# A helical minibinder against a Myb-like protein from Hexamita inflata

Our target is a Myb-like DNA-binding domain-containing protein from Hexamita inflata, possibly just one domain of it: MSVSNIKVQYLEIKEGQEKLIQKLDLILRQLSPDEKQKNVLWTETEHAKFLELVNKFGKNKLSEIAKNIPSKNVQQVASHAQKFFLRLGGWVRKNVDMSRANASEQISQYLTQHGLKGEGLKQVIVSFSDY

Our starting binder has 64 residues: MSLRERLKEEFEETEEEFKEQHKLFLEFKKENKGNPEAFGMIVEQHIQTQIIEDLQEEVRKLLQ

Folding the sequences together gives this model.
């Protein structure tokens, strides 16, 4: 397979996943129309709480995380998680040479520098183990 | 048909779309296992998959 074919497949999958997220977000908003408009900005304190909860519950527990951040609803938590984790994955794609012996340590150091530890770090590292 | 019934149907269609979309991701991961060029792409795709699954669970809870 050529390099351009990999890129085309990646973009197709990315577009399909983003479409599904958009559809689900729209359904959630229609099912929860009474939820008050909440502050869309994330403070450092709110982000620190988000990381604490990811590290405690894992990144797959959006409803539990949202229950513990009163200023945010589940859609806002999902959007924040998407932006945060995609930024981390983007850094790995851009900066880590997987053929080098220190690649795993480089990834772990970066994730730790961005506040992932315990269960949160473990779950992201599991994604790398499929490699 | 009520709004809730319409949304339930739309959710079920979205679940079917996810199943087909997920096959594309699993094939991409299998074909590119061990390929350094694809590593970041696969990490990103795993993250997106988990977000989709979490949102589906939230919708299920609301449709109960």
């Amino acid at each position: 397979m050529s390099v351009s074919n990999i890129k085309v497949q990646y973009l197709e999958i990315k577009e399909g996943q983003e479409k599904l997220i958009q559809k689900l977000d729209l359904i959630l908003r229609q099912l929860s129309p009474d939820e008050k408009q909440k502050n869309v900005l994330w403070t450092e304190t709110e982000h620190a709480k988000f990381l604490e909860l990811v590290n405690k519950f894992g990144k797959n527990k959006l409803s539990e995380i949202a229950k513990n951040i009163p200023s945010k609803n589940v859609q806002q938590v999902a959007s924040h998680a998407q932006k945060f984790f995609l930024r981390l994955g983007g850094w790995v794609r851009k900066n880590v040479d997987m053929s080098r012996a220190n690649a795993s340590e480089q990834i772990s150091q970066y994730l730790t520098q961005h506040g992932l530890k315990g269960e949160g770090l473990k779950q992201v590292i599991v994604s790398f183990s499929d490699y | 048909m009520s709004l809730r019934e319409r949304l339930k149907e739309e959710f079920e269609e979205t679940e079917e779309e996810f199943k087909e979309q997920h096959k594309l991701f699993l094939e991409f991961k299998k074909e590119n296992k061990g390929n350094p060029e694809a590593f970041g792409m696969i990490v990103e795709q795993h993250i997106q998959t988990q977000i989709i699954e979490d949102l589906q669970e939230e919708v299920r809870k609301l449709l109960q």

The site follows a long target helix from Ile6 to Leu31, where nonpolar residues such as Leu20 and Leu24 mix with polar ones such as Lys14 and Gln17. Beside it lie target residues Asn60 to Ser63, Val74 to Met98, and the tail ending in Tyr131. The binder covers this surface with two helices joined by a loop. Each round applies script-chosen mutations to the running best.

Every structure here is computed, and every effect on binding reflects a prediction model's judgment of the interface, with nothing measured.

## Along the target's long helix

Round 1 makes Glu31Leu and Asn32Lys at the end of the binder's first helix. Both original residues graze target Gln9, and Asn32 also brushes Ile6 and Tyr131. The calculation has no real preference. Lys32 rests against target Ile6 while Leu31 finds no steady partner, suggesting that this edge contributes little.

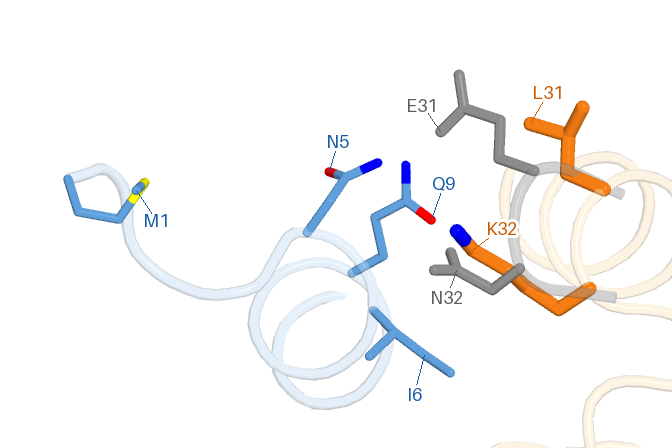
Asn32Lys and Glu31Leu near target Ile6 and Gln9, with old side chains in gray, new ones in orange and target residues in blue. Dashes in these pictures mark polar contacts in a single prediction; the text follows the consensus of the predictions, so the two can differ.

In round 2 we have Ile42Val and Val59Ile. Ile42 lies against target Tyr131, and Val59 against target Ile27 and Leu28. By the model, binding is about as likely as before. Val42 keeps its partner and Ile59 additionally reaches target Leu24, so both sites seem to accommodate either branched side chain.

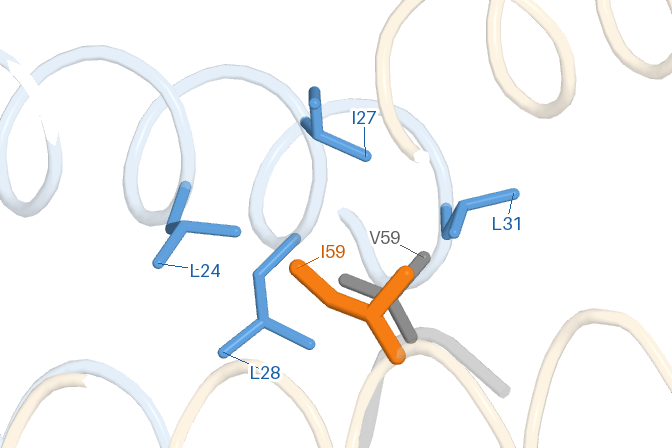
Val59Ile among target Leu24, Ile27, Leu28 and Leu31.

Round 3 pairs Gln21Asn with Asp54Val. Gln21 hydrogen-bonds to the backbone of target Ile13 and meets Gly16 and Leu20, while Asp54 touches target Asn60 and Leu62. The prediction hardly moves. The shorter amide preserves Gln21's contacts, and Val54 trades target Asn60 for Val74, so the charge at binder position 54 looks dispensable.

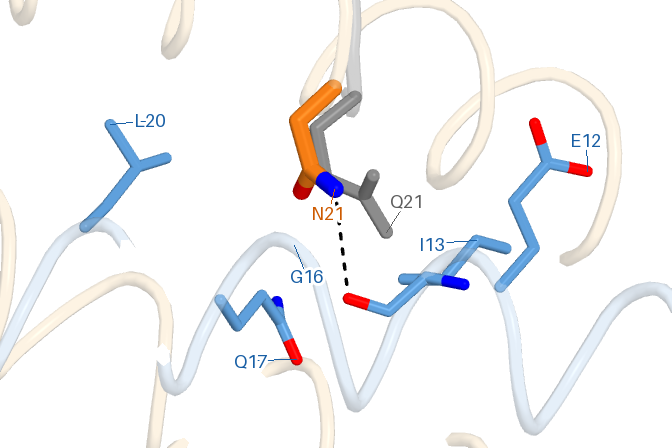
Gln21Asn beside target Ile13, Gly16 and Leu20.

Round 4 tries Gln21Glu, at that same backbone hydrogen bond, with Ile52Phe. Ile52 sits among target Gln17, Leu20 and Ile21. The variant is neither favored nor disfavored by the calculation. Glu21 loses the bond, as a carboxylate has no hydrogen to donate, and Phe52 shifts from target Gln17 toward Leu24. Apparently the bond is optional and the ring fits.

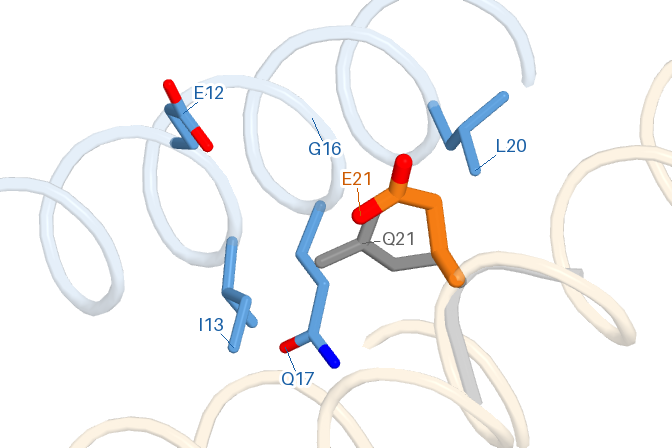
Gln21Glu beside target Ile13, Gly16, Gln17 and Leu20.

Round 5 brings Asp54Leu and Leu55Val. Asp54 borders target Asn60 and Leu62, and Leu55 spans target Ile21, Leu24 and Leu28. The model rates this about level with the running best. Leu54 retains only target Leu62 and Val55 only Leu24, which suggests some slack in this packing.

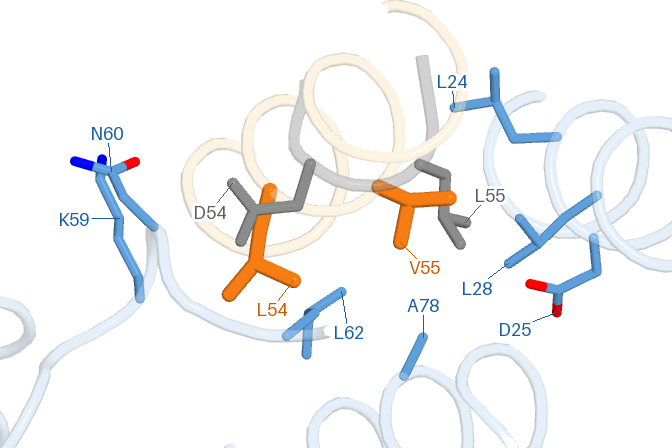
Leu55Val and Asp54Leu near target Leu24, Leu28, Asn60 and Leu62.

The mutations in round 6 are Arg4Glu and Leu24Thr. Binder Arg4 skims target Leu31, and binder Leu24 skims target Glu12 and Ile13. Predicted binding is essentially unchanged. Thr24 settles against target Ile13, and Glu4 has no lasting contact, probably leaving its reversed charge in solvent.

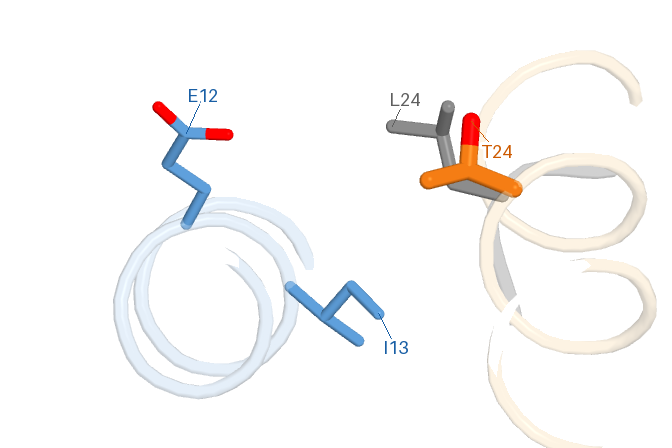
Leu24Thr next to target Glu12 and Ile13.

Round 7 shortens two side chains with Leu7Ala and Ile52Val. Leu7 touches target Gln30 and Leu31, and Ile52 touches target Gln17, Leu20 and Ile21. The calculation sees little difference. Ala7 still reaches target Leu31 and Val52 still reaches Ile21, and this reduced nonpolar contact may be enough.

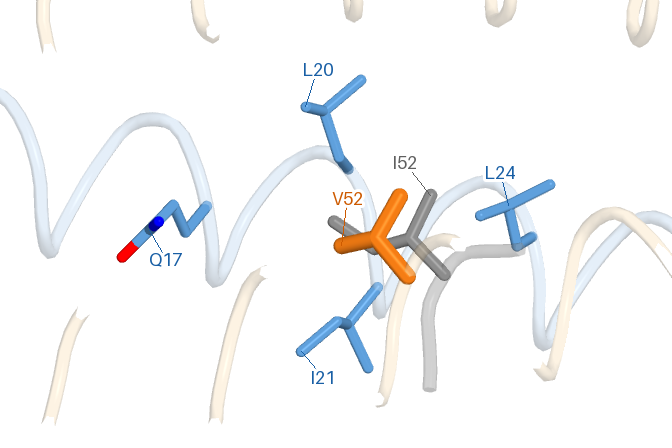
Ile52Val facing target Gln17, Leu20, Ile21 and Leu24.

## The middle of the site and the binder's loop

Round 8 combines Gln21Asn, His46Phe and Gln50Asp. Gln21 bonds to the backbone of target Ile13, His46 lightly touches target Ser127 and Asp130, and Gln50 hydrogen-bonds to target Asn60. This variant is much less likely to bind, by the model, which cannot place it reliably. Asn21 is tolerated in round 3, so suspicion falls on the other two mutations. Either could upset a polar contact, but we cannot separate them.

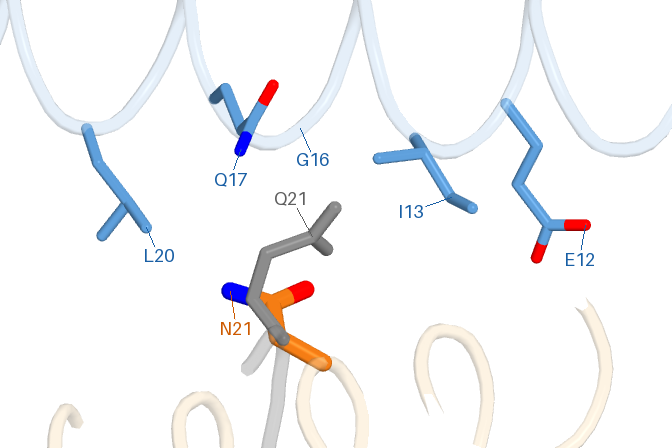
Gln21Asn near target Ile13, Gly16 and Leu20, with the variant laid onto the earlier design's pose.

Round 9 introduces Lys33Val and Ile52Gly. Lys33, in the loop, brushes target Tyr131, while Ile52 fills the space by target Gln17, Leu20 and Ile21. The calculation strongly disfavors the pair and yields no trustworthy arrangement of the complex. Unlike the phenylalanine and valine tolerated at position 52, glycine offers no side chain and tends to weaken a helix. That is a plausible cause, although Val33 may contribute.

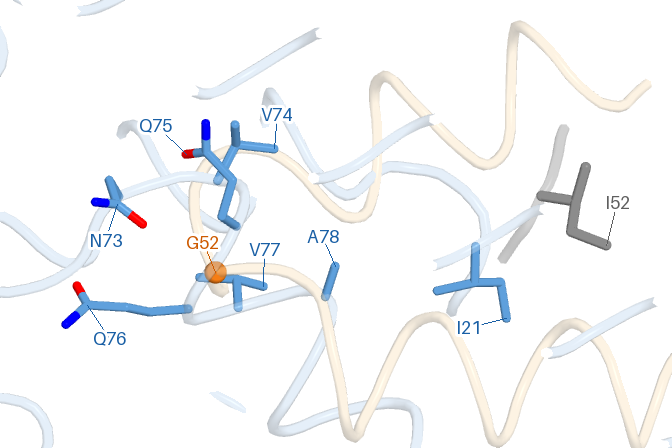
Ile52Gly with target Ile21, Val74, Gln75 and Ala78, the variant laid onto the earlier design's pose.

For round 10, take Asn35Phe and Phe39Pro. Asn35 grazes target Ile6 and Tyr131, and Phe39 nestles against target Val92, Met98 and Tyr131. By the model, it is a draw. Phe35 meets target Ile6, and Pro39 keeps Met98 and Tyr131. Proline is probably tolerated because it sits in the first turn of its helix.

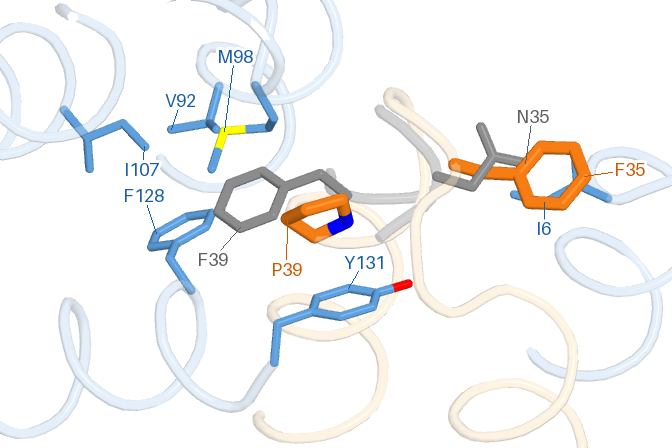
Phe39Pro and Asn35Phe near target Ile6, Val92, Met98 and Tyr131.

Round 11 makes Glu10Ile and Thr49Ser. Glu10 leans on target Ile27, and Thr49 hydrogen-bonds to target Gln17. The computed outcome is about the same. Ile10 keeps the contact while Ser49 only skims Gln17, so that hydrogen bond does not appear essential.

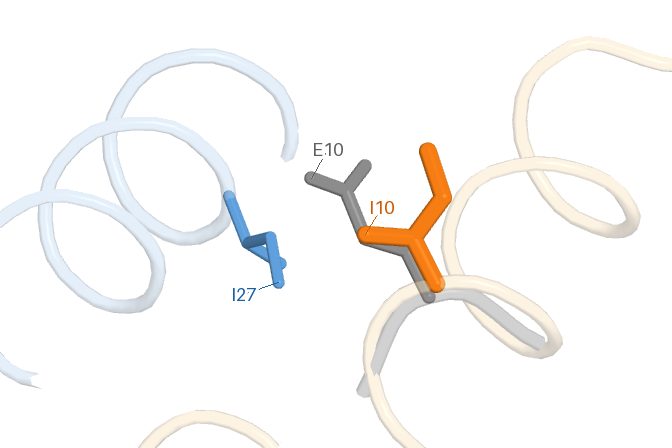
Glu10Ile against target Ile27.

## The target's Leu24 to Leu31 patch

Round 12 joins Glu31Ala with Leu63His. Glu31 has a faint contact with target Gln9, and Leu63 rests on target Leu31. The calculation is indifferent. Ala31 has no steady partner, and His63 still covers target Leu31, perhaps because a site at the rim can take a more polar ring.

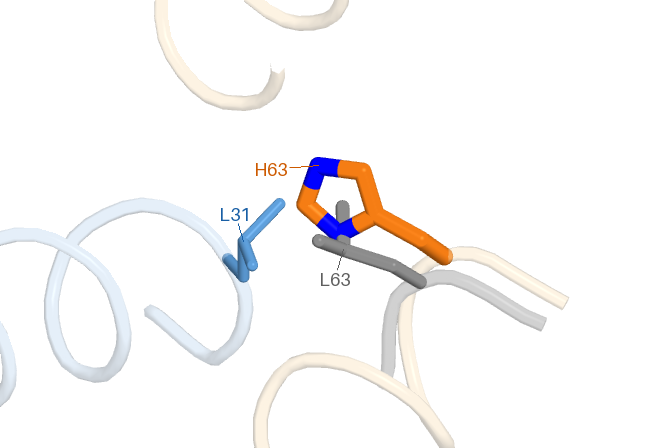
Leu63His beside target Leu31.

In round 13 come Pro36Lys and Val59Ile. Pro36 has no regular target contact, and Val59 touches target Ile27 and Leu28. The model finds binding no more or less likely. Lys36 forms a salt bridge with target Asp97, and Ile59 again reaches Leu24. An exposed ion pair may add little, since water competes for both charges.

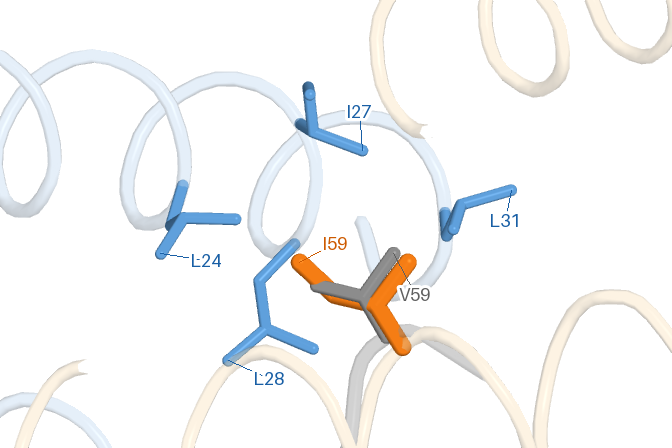
Val59Ile alongside target Leu24, Ile27 and Leu28.

Round 14 applies Phe11Ile and Glu58Tyr to a running best that is still the starting design. Phe11 lies on target Leu24, and Glu58 on target Leu28, Ser63 and Val74. This pair is favored by the calculation and becomes the running best. Ile11 only grazes target Leu24 and Ile27, while Tyr58 keeps Glu58's partners. A ring plausibly suits that largely nonpolar spot better than a carboxylate, though neither mutation is tested alone. Binder Gln48 also gains a hydrogen bond to target Gln82.

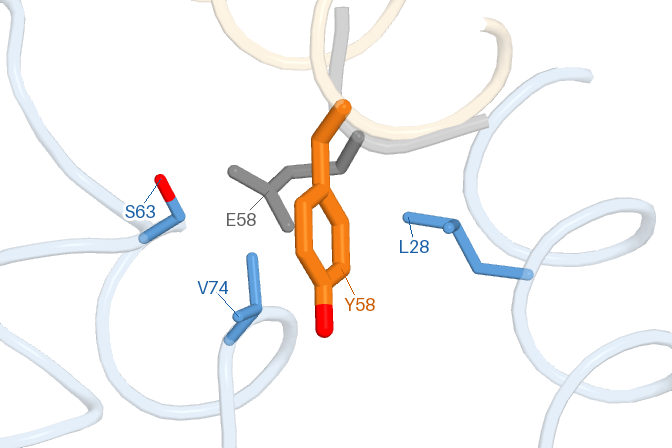
Glu58Tyr among target Leu28, Ser63 and Val74.

## Around target Gln17 and Lys23

Round 15 changes three glutamines: Gln21Ser, Gln45Leu and Gln48Gly. Gln21 bonds to the backbone of target Ile13, Gln45 meets target Ile13 and Gln17, and Gln48 touches target Gln17 and bonds to Gln82. The prediction stays level with the running best. Ser21 and Gly48 keep only faint contacts, but Leu45 adds target Tyr10 and Lys14, which may offset the losses.

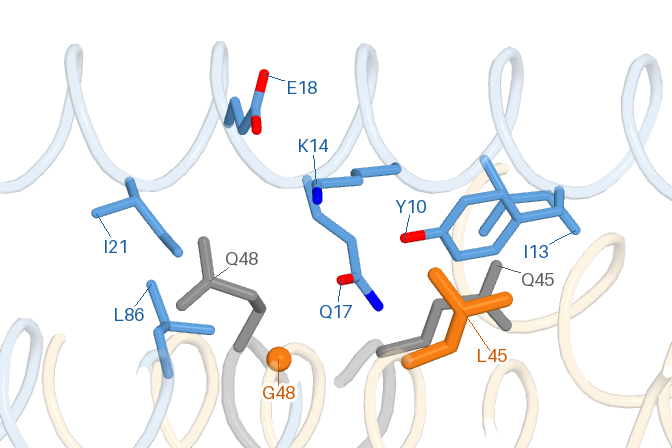
Gln45Leu and Gln48Gly near target Tyr10, Ile13, Lys14 and Gln17.

Round 16 tests Thr14Ile and Asn32Asp. Thr14 touches target Leu24, and Asn32 touches target Ile6. The model gives neither design a clear edge. Asp32 stays on target Ile6, and Ile14 spreads across Lys23, Leu24 and Ile27. The contacts do not explain why this wider packing brings no computed gain.

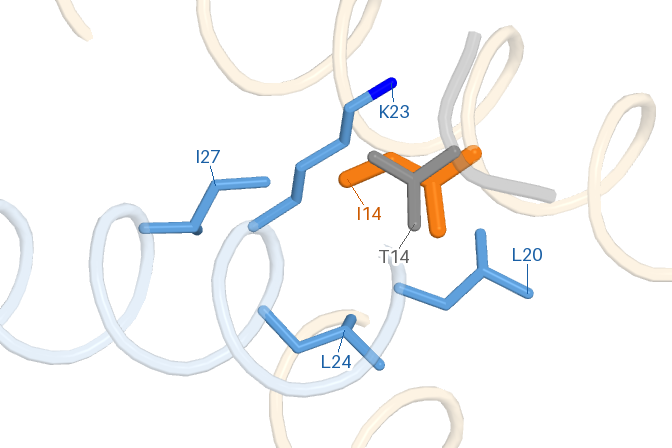
Thr14Ile facing target Lys23, Leu24 and Ile27.

Round 17 makes Gln21Thr and Gln48Asn. Gln21 contacts target Gly16, Leu20 and the Ile13 backbone, while Gln48 lies against target Gln17 and bonds to Gln82. The result is more likely to bind, by the model, and both mutations are carried forward. Thr21 keeps only target Gly16, but Asn48 hydrogen-bonds to both Gln17 and Gln82 and touches Ile21. The shorter amide may bridge the two target helices more neatly, although Thr21 could share the credit.

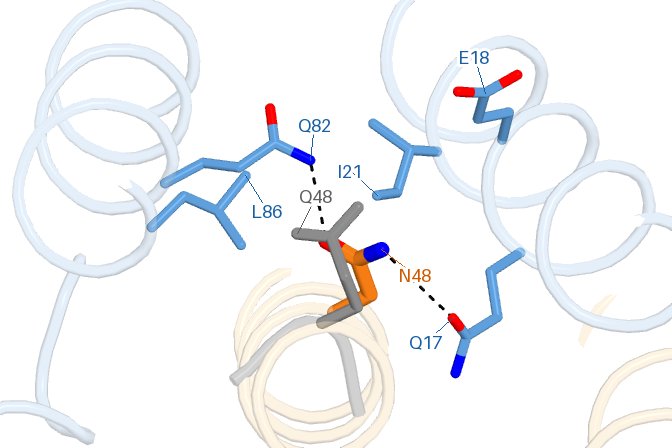
Gln48Asn amid target Gln17, Ile21 and Gln82.

## Target Leu62 and the flanks of the site

Round 18 has Leu3Val, Asp54Gly and Leu55Phe. Leu3 brushes target Gln30, Asp54 meets target Asn60 and Leu62, and Leu55 now touches target Leu24 and Val74. The combination is heavily disfavored by the calculation. Val3 loses touch and Gly54 nearly does, while Phe55 reaches target Leu24, Leu28, Leu62, Val74, Gln75 and Ala78. Binder Glu44 also ends up near the like-charged target Glu18. Since valine and leucine are tolerated at position 54, and valine at 55, I would suspect a helix loosened by glycine, crowding by the ring, or both.

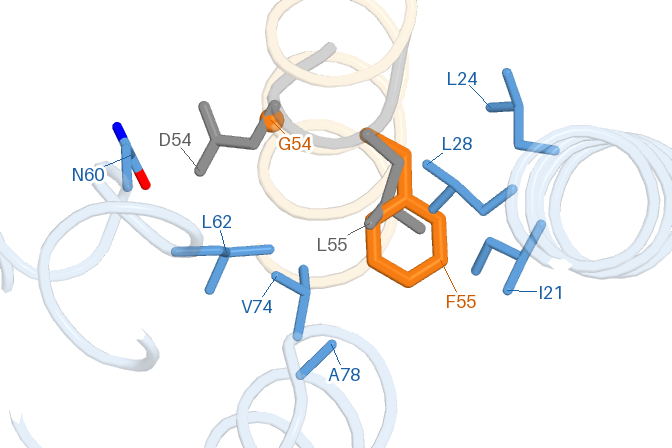
Leu55Phe and Asp54Gly near target Leu24, Leu28, Asn60, Leu62 and Val74.

Round 19 brings together Thr14Ile, Glu37Asp and Met41Glu. Thr14 now touches target Lys23 and Leu24, Glu37 grazes target Val3, and Met41 lies against target Ile6 and Tyr10. The calculation favors this variant, and it replaces the running best. Ile14 keeps the same partners, Asp37 skims target Arg93, and Glu41 retains Tyr10. The acids may suit the nearby positive charge of target Lys14 and Arg93, though neither forms a salt bridge. Ile14 also appears in the neutral round 16, so we cannot assign it the gain.

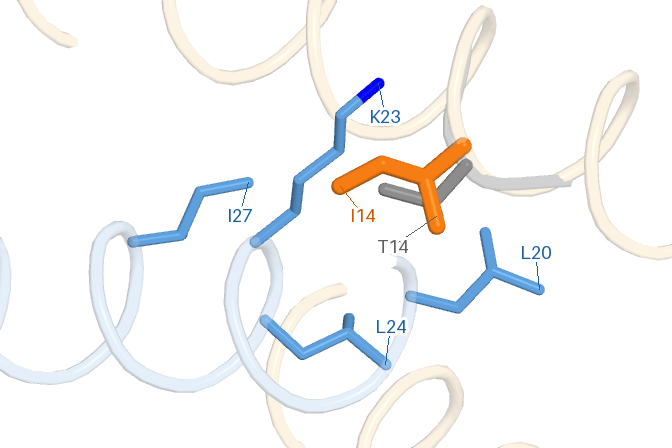
Thr14Ile near target Leu20, Lys23, Leu24 and Ile27.

## What this target wants

The best design overall carries Phe11Ile, Thr14Ile, Gln21Thr, Glu37Asp, Met41Glu, Gln48Asn and Glu58Tyr. It has a confidently modelled interface and is far more likely to bind than the start, by the model.

Its sequence is: MSLRERLKEEIEEIEEEFKETHKLFLEFKKENKGNPDAFGEIVEQHINTQIIEDLQEYVRKLLQ

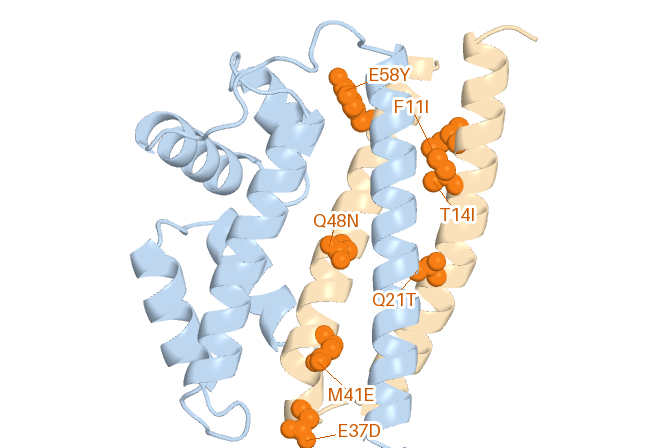
The whole final complex, with the target in pale blue, the binder in pale orange and side chains that differ from the start as orange spheres.

The predictions favor nonpolar cover along the target's long helix. Binder Leu7, Ile14, Phe18, Ile52, Leu55 and Val59 cover the stretch from target Leu20 to Leu31, and Phe28 covers target Ile6 and Ile13. Positions 7, 52, 55 and 59 each accept some change in size. Binder Phe39, Val43 and Ile47 form a second nonpolar patch against target Phe85, Val92 and Phe128.

The favored designs also put tyrosine at binder position 58, against target Leu28 and Val74, and a short amide at 48, between target Gln17 and Gln82. Both arrive with companion mutations, so their individual worth is inferred. Acidic binder residues Glu17 and Glu44 pair with target Lys23 and Lys14 in the final model, though neither is varied.

The predictions argue for keeping His46 and Gln50, which in that model hydrogen-bond to the backbone of target Asp130 and to Asn60. They caution against glycine at binder positions 52 and 54 and a bulky ring at 55, each seen only in combination. Extra contacts alone are a poor guide to computed binding, and the edge substitutions tried at binder positions 4, 31, 32 and 63 make little difference.